# Substitutions in a nanobody directed at a Flavobacterium thioredoxin

The starting design was a nanobody (VHH) for which modelling found no reliable placement on its target, a thioredoxin from Flavobacterium. All structures and effects described here came from computation, not experiment.

Target sequence: MTKAEIDNYSSILLLISTERCSVCVALDQRLKPWIQEKFPNLEYRKIKLEDFPILRGDLMVFSAPVILLFQNGREVFRKAGVFSLEQTFEEINRSMMG

Starting nanobody: DVQLVESGGGVVQPGGSLRLSCVASGYISSLVWAGWYRQAPGKEREKVAHIYGNGNIYYADSAKGRFTISRDESKNTVYLQMNSLRPEDTAAYYCRAYFLGSTRTYWGQGTLVTVSS

This is the structural model for those sequences.
């Protein structure tokens, strides 16, 4: 996946992961079914930074986990460090409402 | 607590048009998104179009250029204008919506569209 491909989606949510991130696995297990139920048209991708090294710079992401929402090529929010999934769900809802 | 009721289905000839309506009633909060799905006999239910509260719209490839989704917020209604209908558009059409604070999405009961000569 490239930054240009990300920019072509009307909406895309990224979970930035690394090869040995158990927290990332737990987050994916919660995010994926929630998105499938609540936002079936929101593209969701789990990205292992080791597989796409150019994205580190393009997205300014240097650790995991990070959650990013893009709409029409524009970053709407990011969650890094200490964050809650419930707060993240609320921000997704708000962003999709306008 | 929320009910979605579709209407506007019927029988039309190829090349014809139909306008589907989906009216929401009950305890309604702010709309996050609403959309249309369809299911032809023997096939899986597929997405047709979605409209989001922020104004973003999605169309499936099969619908682009022929179908238009819109909403009237004051009437809690979402529309699907279907033009240039083809026999392969024959299906039950279902409304689906997500409202802020809801624990689930809601489905309507469906309205039947038949395109045949």
């Amino acid at each position: 996946m490239t930054k240009a491909e990300i920019d072509n989606y009307s909406s895309i949510l990224l979970l930035i992961s690394t090869e040995r991130c158990s927290v990332c696995v737990a987050l994916d297990q919660r995010l994926k079914p929630w998105i499938q139920e609540k936002f079936p048209n929101l593209e969701y991708r789990k990205i292992k930074l080791e597989d796409f090294p150019i994205l580190r710079g393009d997205l300014m992401v240097f650790s995991a986990p990070v959650i990013l929402l893009f709409q029409n090529g524009r970053e709407v929010f990011r969650k890094a460090g200490v964050f809650s999934l419930e707060q993240t769900f609320e921000e997704i809802n708000r962003s999709m409402m306008g | 607590d929320v009910q979605l009721v579709e209407s506007g289905g019927g029988v039309v000839q190829p090349g014809g048009s139909l306008r589907l309506s989906c009216v929401a009633s009950g305890y309604i909060s702010s709309l996050v998104w609403a959309g249309w799905y369809r299911q032809a006999p023997g096939k899986e239910r597929e997405k047709v179009a979605h409209i989001y509260g922020n104004g973003n719209i999605y169309y499936a490839d099969s619908a682009k250029g022929r179908f238009t989704i819109s909403r009237d917020e004051s009437k809690n209604t979402v529309y699907l204008q279907m033009n240039s209908l083809r026999p392969e558009d024959t299906a039950a059409y279902y409304c689906r919506a997500y409202f802020l604070g809801s624990t689930r999405t809601y489905w309507g009961q469906g309205t039947l569209v038949t395109v045949s000569s």

Residues are numbered sequentially along each chain, not by an antibody scheme. Each variant was compared with its parent, the best design up to that point.

## 1. Y98W

Binder Y98, in CDR3, had no assignable contacts before tryptophan replaced it. Carrying Y98W, the binder was predicted to be impaired relative to the parent. It still lacked a reliable placement, so no contact could explain the decline.

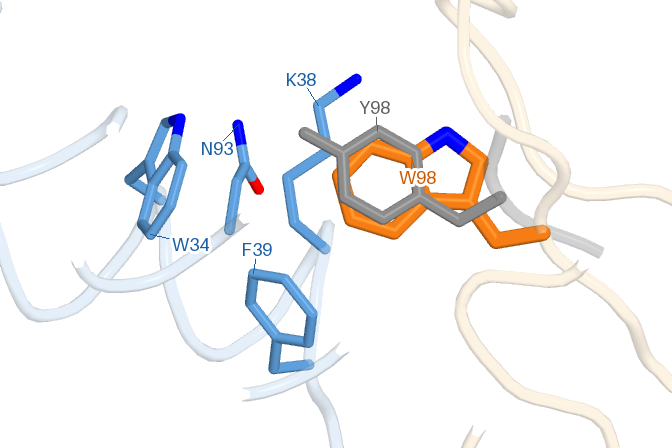
Y98W with target W34, K38, F39 and N93, showing the old side chain in gray, the new one in orange and target residues in blue. These views use one predicted model apiece and draw its polar contacts as dashes; the description keeps to bonds found in a majority of the models.

## 2. Y58R

Binder Y58, in CDR2, likewise without known partners, became a positively charged arginine. According to the prediction, the variant bound worse than the parent. Its position on the target remained uncertain, as did the cause.

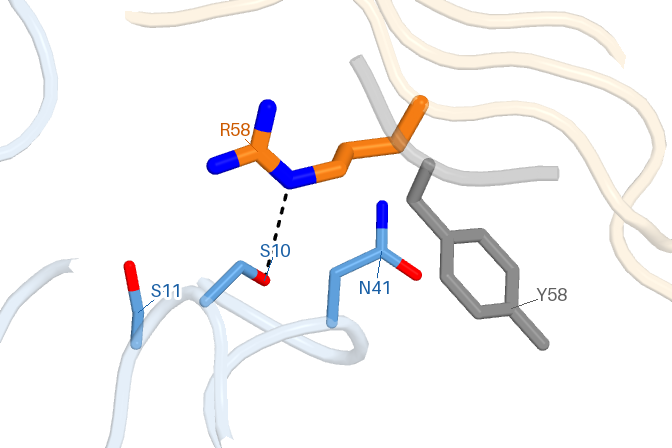
Y58R with target S10, S11 and N41.

## 3. Y98A

Alanine cut binder Y98, still without defined contacts, down to a methyl group. The result was a weaker predicted binder than the parent, again with no settled placement. Neither enlarging nor removing this ring had helped.

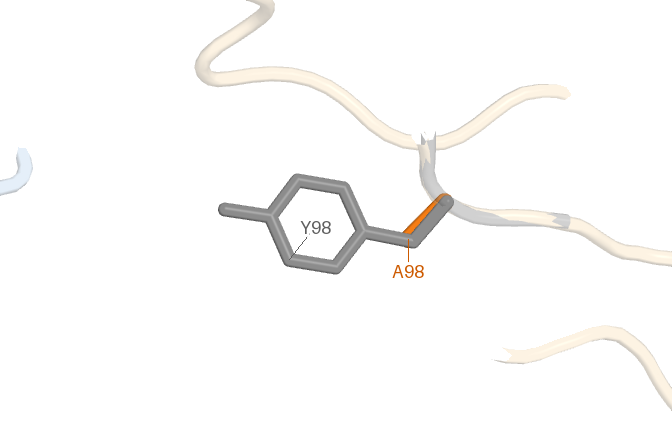
Y98A, with the old binder laid onto the new pose and no target residue close enough to draw.

## 4. S30G

Binder S30, in CDR1, had no assignable partner and was replaced by glycine. With S30G applied, predicted binding went up, and the variant became the parent.

The nanobody now took a definite position, with G30 just grazing target M97. So faint a contact hardly explained the gain. Glycine may instead have let the loop adopt a better-fitting shape.

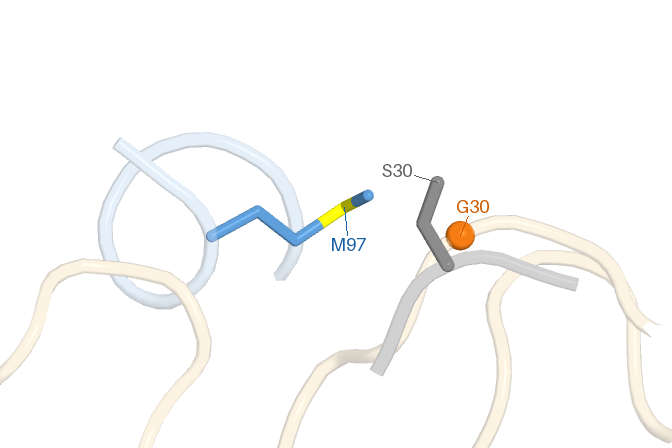
S30G with target M97.

## 5. L100Y

Binder L100, in CDR3, rested against N93 and M97 of the target's C-terminal helix. When it was changed to tyrosine, the binder was predicted to bind better, and L100Y was carried forward.

Y100 kept both contacts, and also lay against target E90 and hydrogen-bonded to it. A ring tipped with a hydroxyl probably suited this partly polar surface. The gain came despite losses elsewhere: binder H50 left target P40, and binder N54 lost contact with target M97 and a hydrogen bond to the M96 backbone.

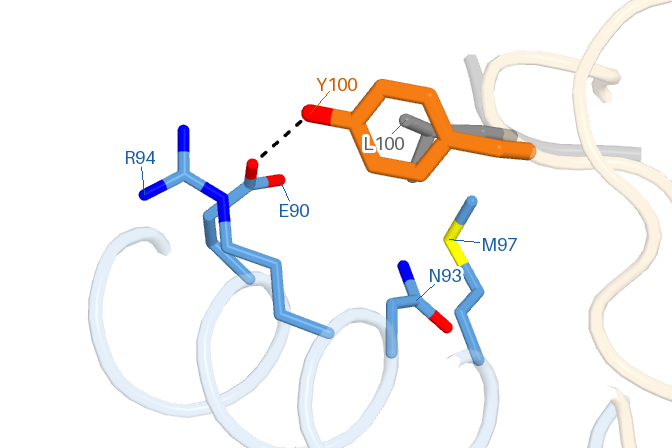
L100Y with target E90, N93, R94 and M97.

## 6. Y100W

Tryptophan replaced binder Y100, which spanned target E90, N93 and M97. Carrying Y100W, the binder was impaired in modelled binding relative to the parent.

W100 lay against target N93, R94 and M97 but no longer reached E90. New contacts from binder H50 to target P40 and binder Y52 to target F39 did not compensate, suggesting that the tyrosine's hydrogen bond mattered more than extra ring area.

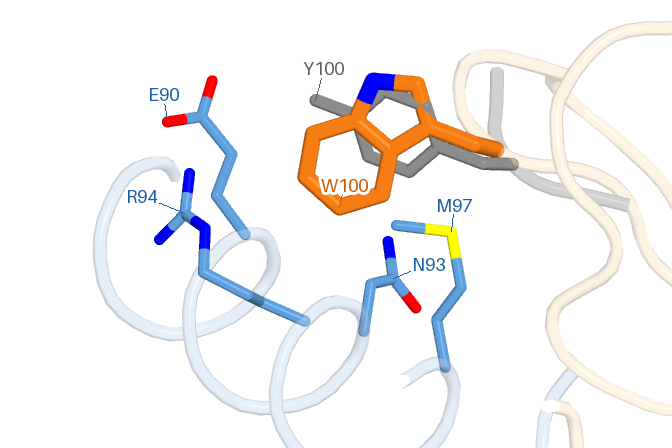
Y100W with target E90, N93, R94 and M97.

## 7. Y100K

Binder Y100, hydrogen-bonded to target E90, next became lysine. According to the prediction, this variant bound far worse than the parent, and it lost its defined placement. Lysine could in principle pair with the glutamate, but its slender, flexible chain probably covered the helix poorly.

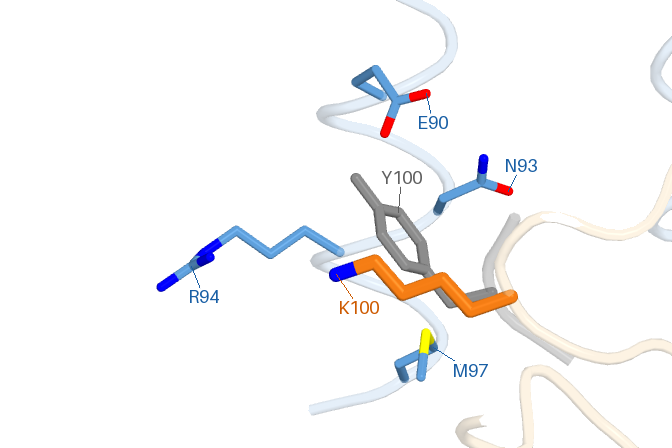
Y100K with target E90, N93, R94 and M97.

## 8. Y58I

Binder Y58, now lying against target loop residue N41, was changed to isoleucine. This gave a stronger predicted binder than the parent, and Y58I was retained.

I58 touched target S10 instead, while binder Y52 gained contact with target F39. A compact, nonpolar side chain may have let CDR2 settle more favorably, which the long, charged arginine had apparently not done in the starting design.

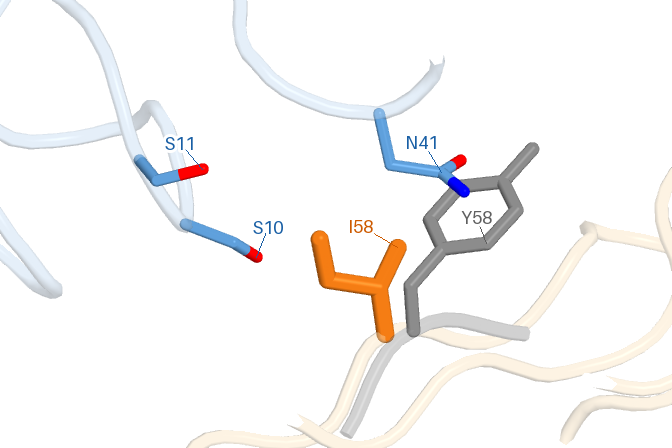
Y58I with target S10, S11 and N41.

## 9. H50K

Binder H50, in CDR2, sat against target N41 and hydrogen-bonded to it. With H50K applied, predicted binding fell sharply, and no reliable placement remained. Lysine can donate hydrogen bonds, but its length and charge probably fitted poorly where a compact ring had been.

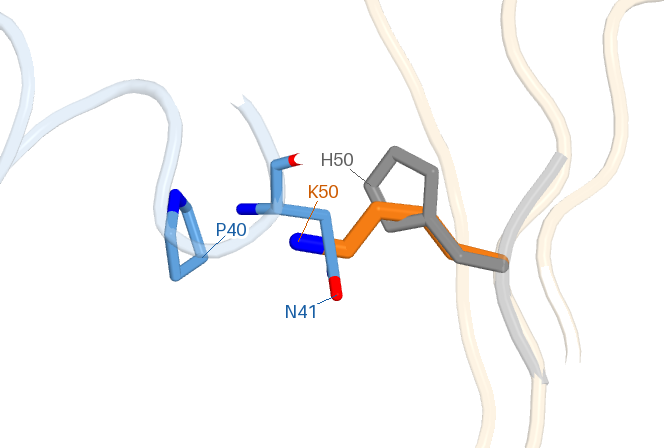
H50K with target P40 and N41, the variant laid onto the earlier design's pose.

## 10. Y98V

Binder Y98 now lay against target K38, F39 and N93, with a hydrogen bond to N93. When valine replaced it, the binder was predicted to bind much worse and could no longer be placed with confidence.

Tyrosine had thus outperformed valine, alanine and tryptophan. Its particular reach and hydroxyl may have been needed to bridge the target's two helices.

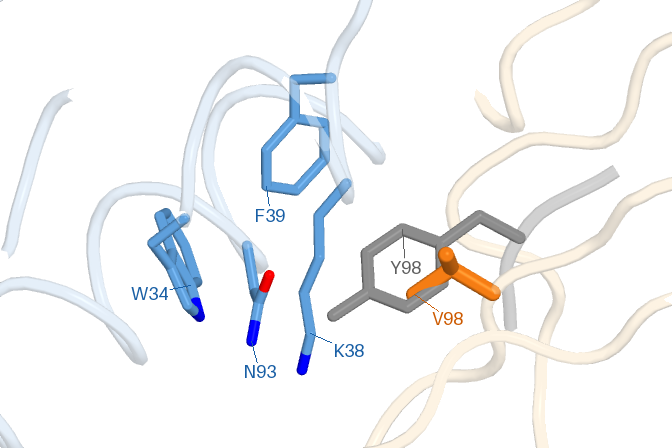
Y98V with target W34, K38, F39 and N93.

## 11. N56R

Binder N56, in CDR2, hydrogen-bonded to target loop residue N72 and was exchanged for arginine. Carrying N56R, the binder was severely impaired in predicted binding relative to the parent, and its placement became uncertain. Arginine was probably too long to reproduce a short-range link between amides.

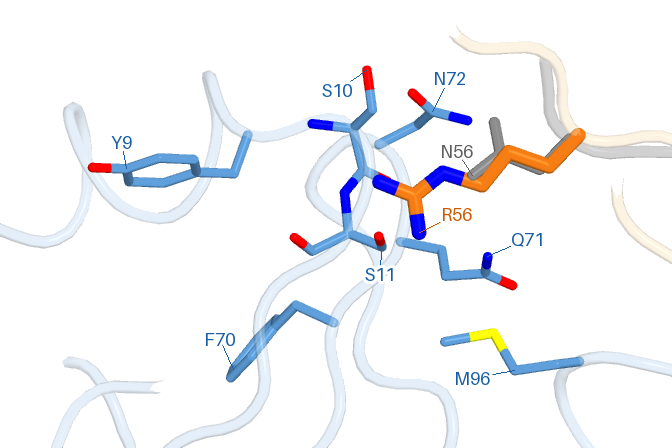
N56R with target Y9, S10, S11, F70, Q71, N72 and M96, the variant laid onto the earlier design's pose.

## 12. N54F

Phenylalanine replaced binder N54 in CDR2. The asparagine had hydrogen-bonded to target Q71 and the S95 backbone and rested on M96, while its own backbone bonded to those of target M96 and M97. According to the prediction, the variant bound better than the parent, which it succeeded.

F54 gave up the side-chain hydrogen bonds but kept the backbone pairing and lay against target Q71 and M96. Binder V32 also gained contact with target M96, and binder Y52 bonded to the target N41 backbone. Burying the nonpolar methionine probably outweighed the lost polar links.

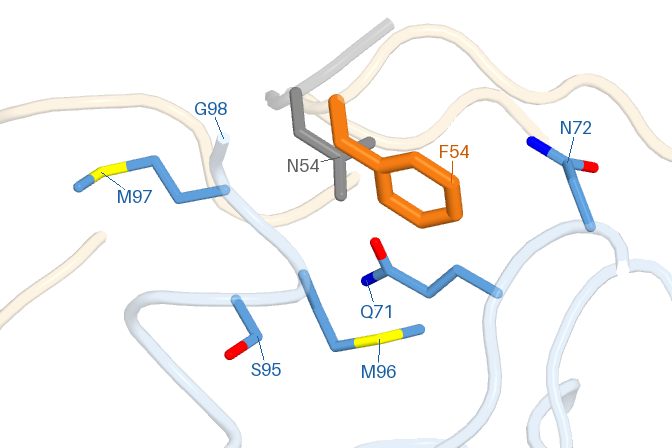
N54F with target Q71, N72, S95, M96, M97 and G98.

## 13. H50R

Binder H50, still touching and hydrogen-bonding to target N41, became arginine. The result was a far weaker predicted binder than the parent, without a dependable placement. Together with lysine, this suggested that the site did not accommodate long, positively charged side chains.

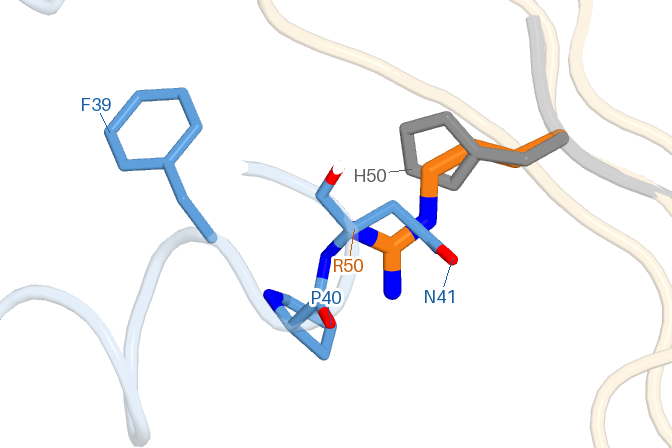
H50R with target F39, P40 and N41, the variant laid onto the earlier design's pose.

## 14. Y100Q

Binder Y100 by now covered target R94 as well as E90, N93 and M97, and still hydrogen-bonded to E90. With Y100Q applied, modelled binding dropped steeply and the placement was lost.

Glutamine, like lysine, offered a donor without a broad nonpolar face, whereas leucine and tryptophan had each supported a defined complex. Nonpolar bulk therefore seemed the basic requirement, with the hydroxyl an added benefit.

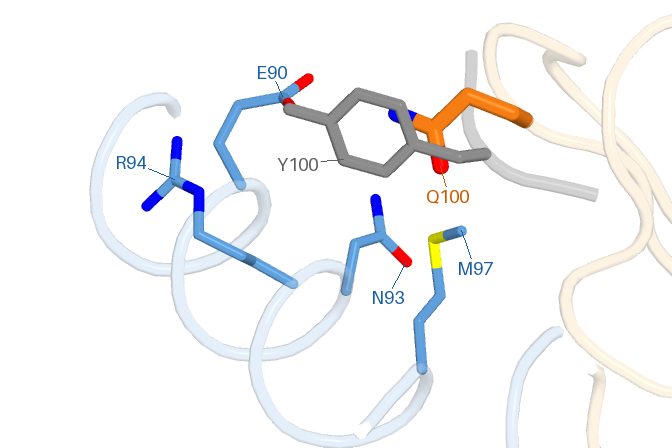
Y100Q with target E90, N93, R94 and M97.

## 15. V32P

Binder V32, in CDR1, nestled against target F39 and M96. When proline was introduced, the binder was predicted to bind far worse and had no reliable position. Although also nonpolar, proline restricts the backbone and removes its amide hydrogen, and may have distorted the loop.

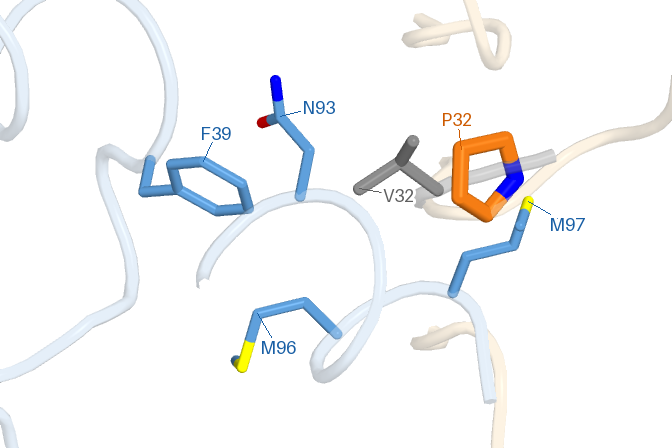
V32P with target F39, N93, M96 and M97, the variant laid onto the earlier design's pose.

## 16. G53T

Binder G53, in CDR2, formed a backbone-to-backbone hydrogen bond with target M96 and was changed to threonine. Carrying G53T, the binder was greatly impaired in computed binding relative to the parent, and its placement was no longer clear. A branched side chain probably obstructed the close approach or disfavored the turn that glycine allowed.

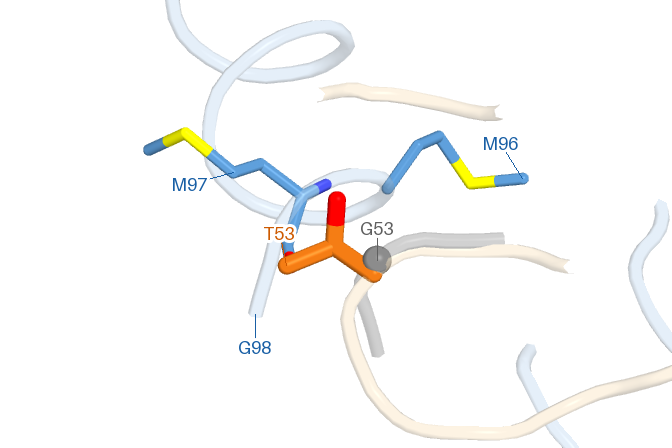
G53T with target M96, M97 and G98, the variant laid onto the earlier design's pose.

## 17. L31W

Binder L31, in CDR1, only brushed target M97 before tryptophan replaced it. According to the prediction, the variant bound about as well as the parent, which was kept. W31 made the same marginal contact, so its extra bulk presumably lay outside the interface.

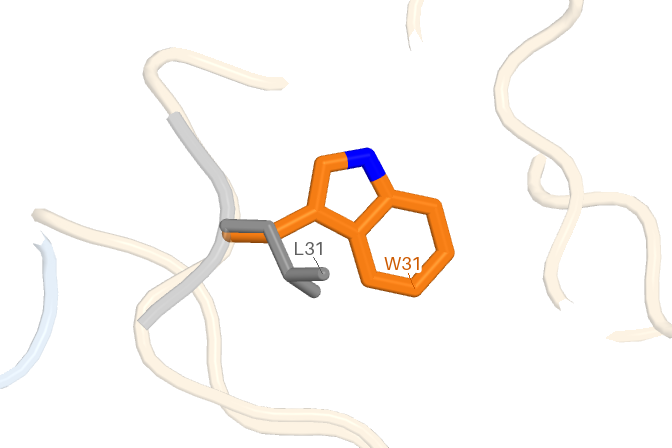
L31W, with no target residue close enough to draw.

## The resulting design

The best design combined S30G, N54F, Y58I and L100Y. It was predicted to bind far better than the starting nanobody, through a confidently modelled interface.

Final nanobody: DVQLVESGGGVVQPGGSLRLSCVASGYISGLVWAGWYRQAPGKEREKVAHIYGFGNIIYADSAKGRFTISRDESKNTVYLQMNSLRPEDTAAYYCRAYFYGSTRTYWGQGTLVTVSS

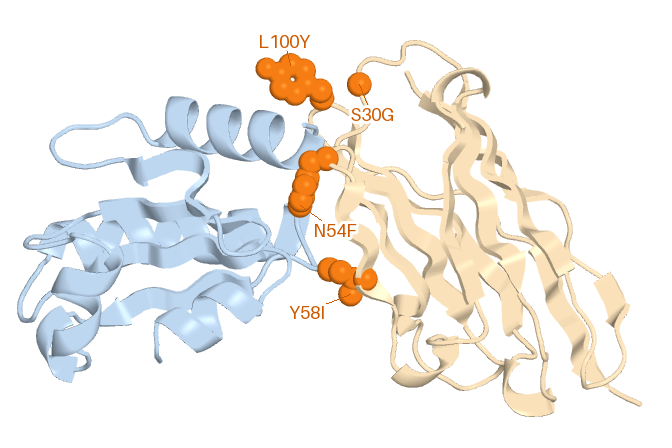
The whole final complex, with the target pale blue, the binder pale orange and side chains that differ from the start as orange spheres.

## What the target favored

Along the target's C-terminal helix, the predictions favored tyrosines at binder positions 98 and 100, which combined broad contact with hydrogen bonds to target N93 and E90, respectively. Around target M96 they favored nonpolar or aromatic cover from binder V32, Y52 and F54, with G53 and F54 pairing backbone to backbone with the helix end.

The target's loops called for well-placed polar groups. Binder H50 hydrogen-bonded to target N41, and binder N56 to target S10 and N72. Binder W33 lay across target K38, F39 and P40, and framework K47 bonded to target N41 and the P40 backbone, although neither binder position was varied. At the margins, glycine was preferred at binder position 30 and isoleucine at 58, while extra bulk at 31 brought nothing.

The predictions disfavored long, positively charged side chains at binder positions 50, 56, 58 and 100, proline at 32, threonine at 53, and every tested replacement for tyrosine at 98 and 100.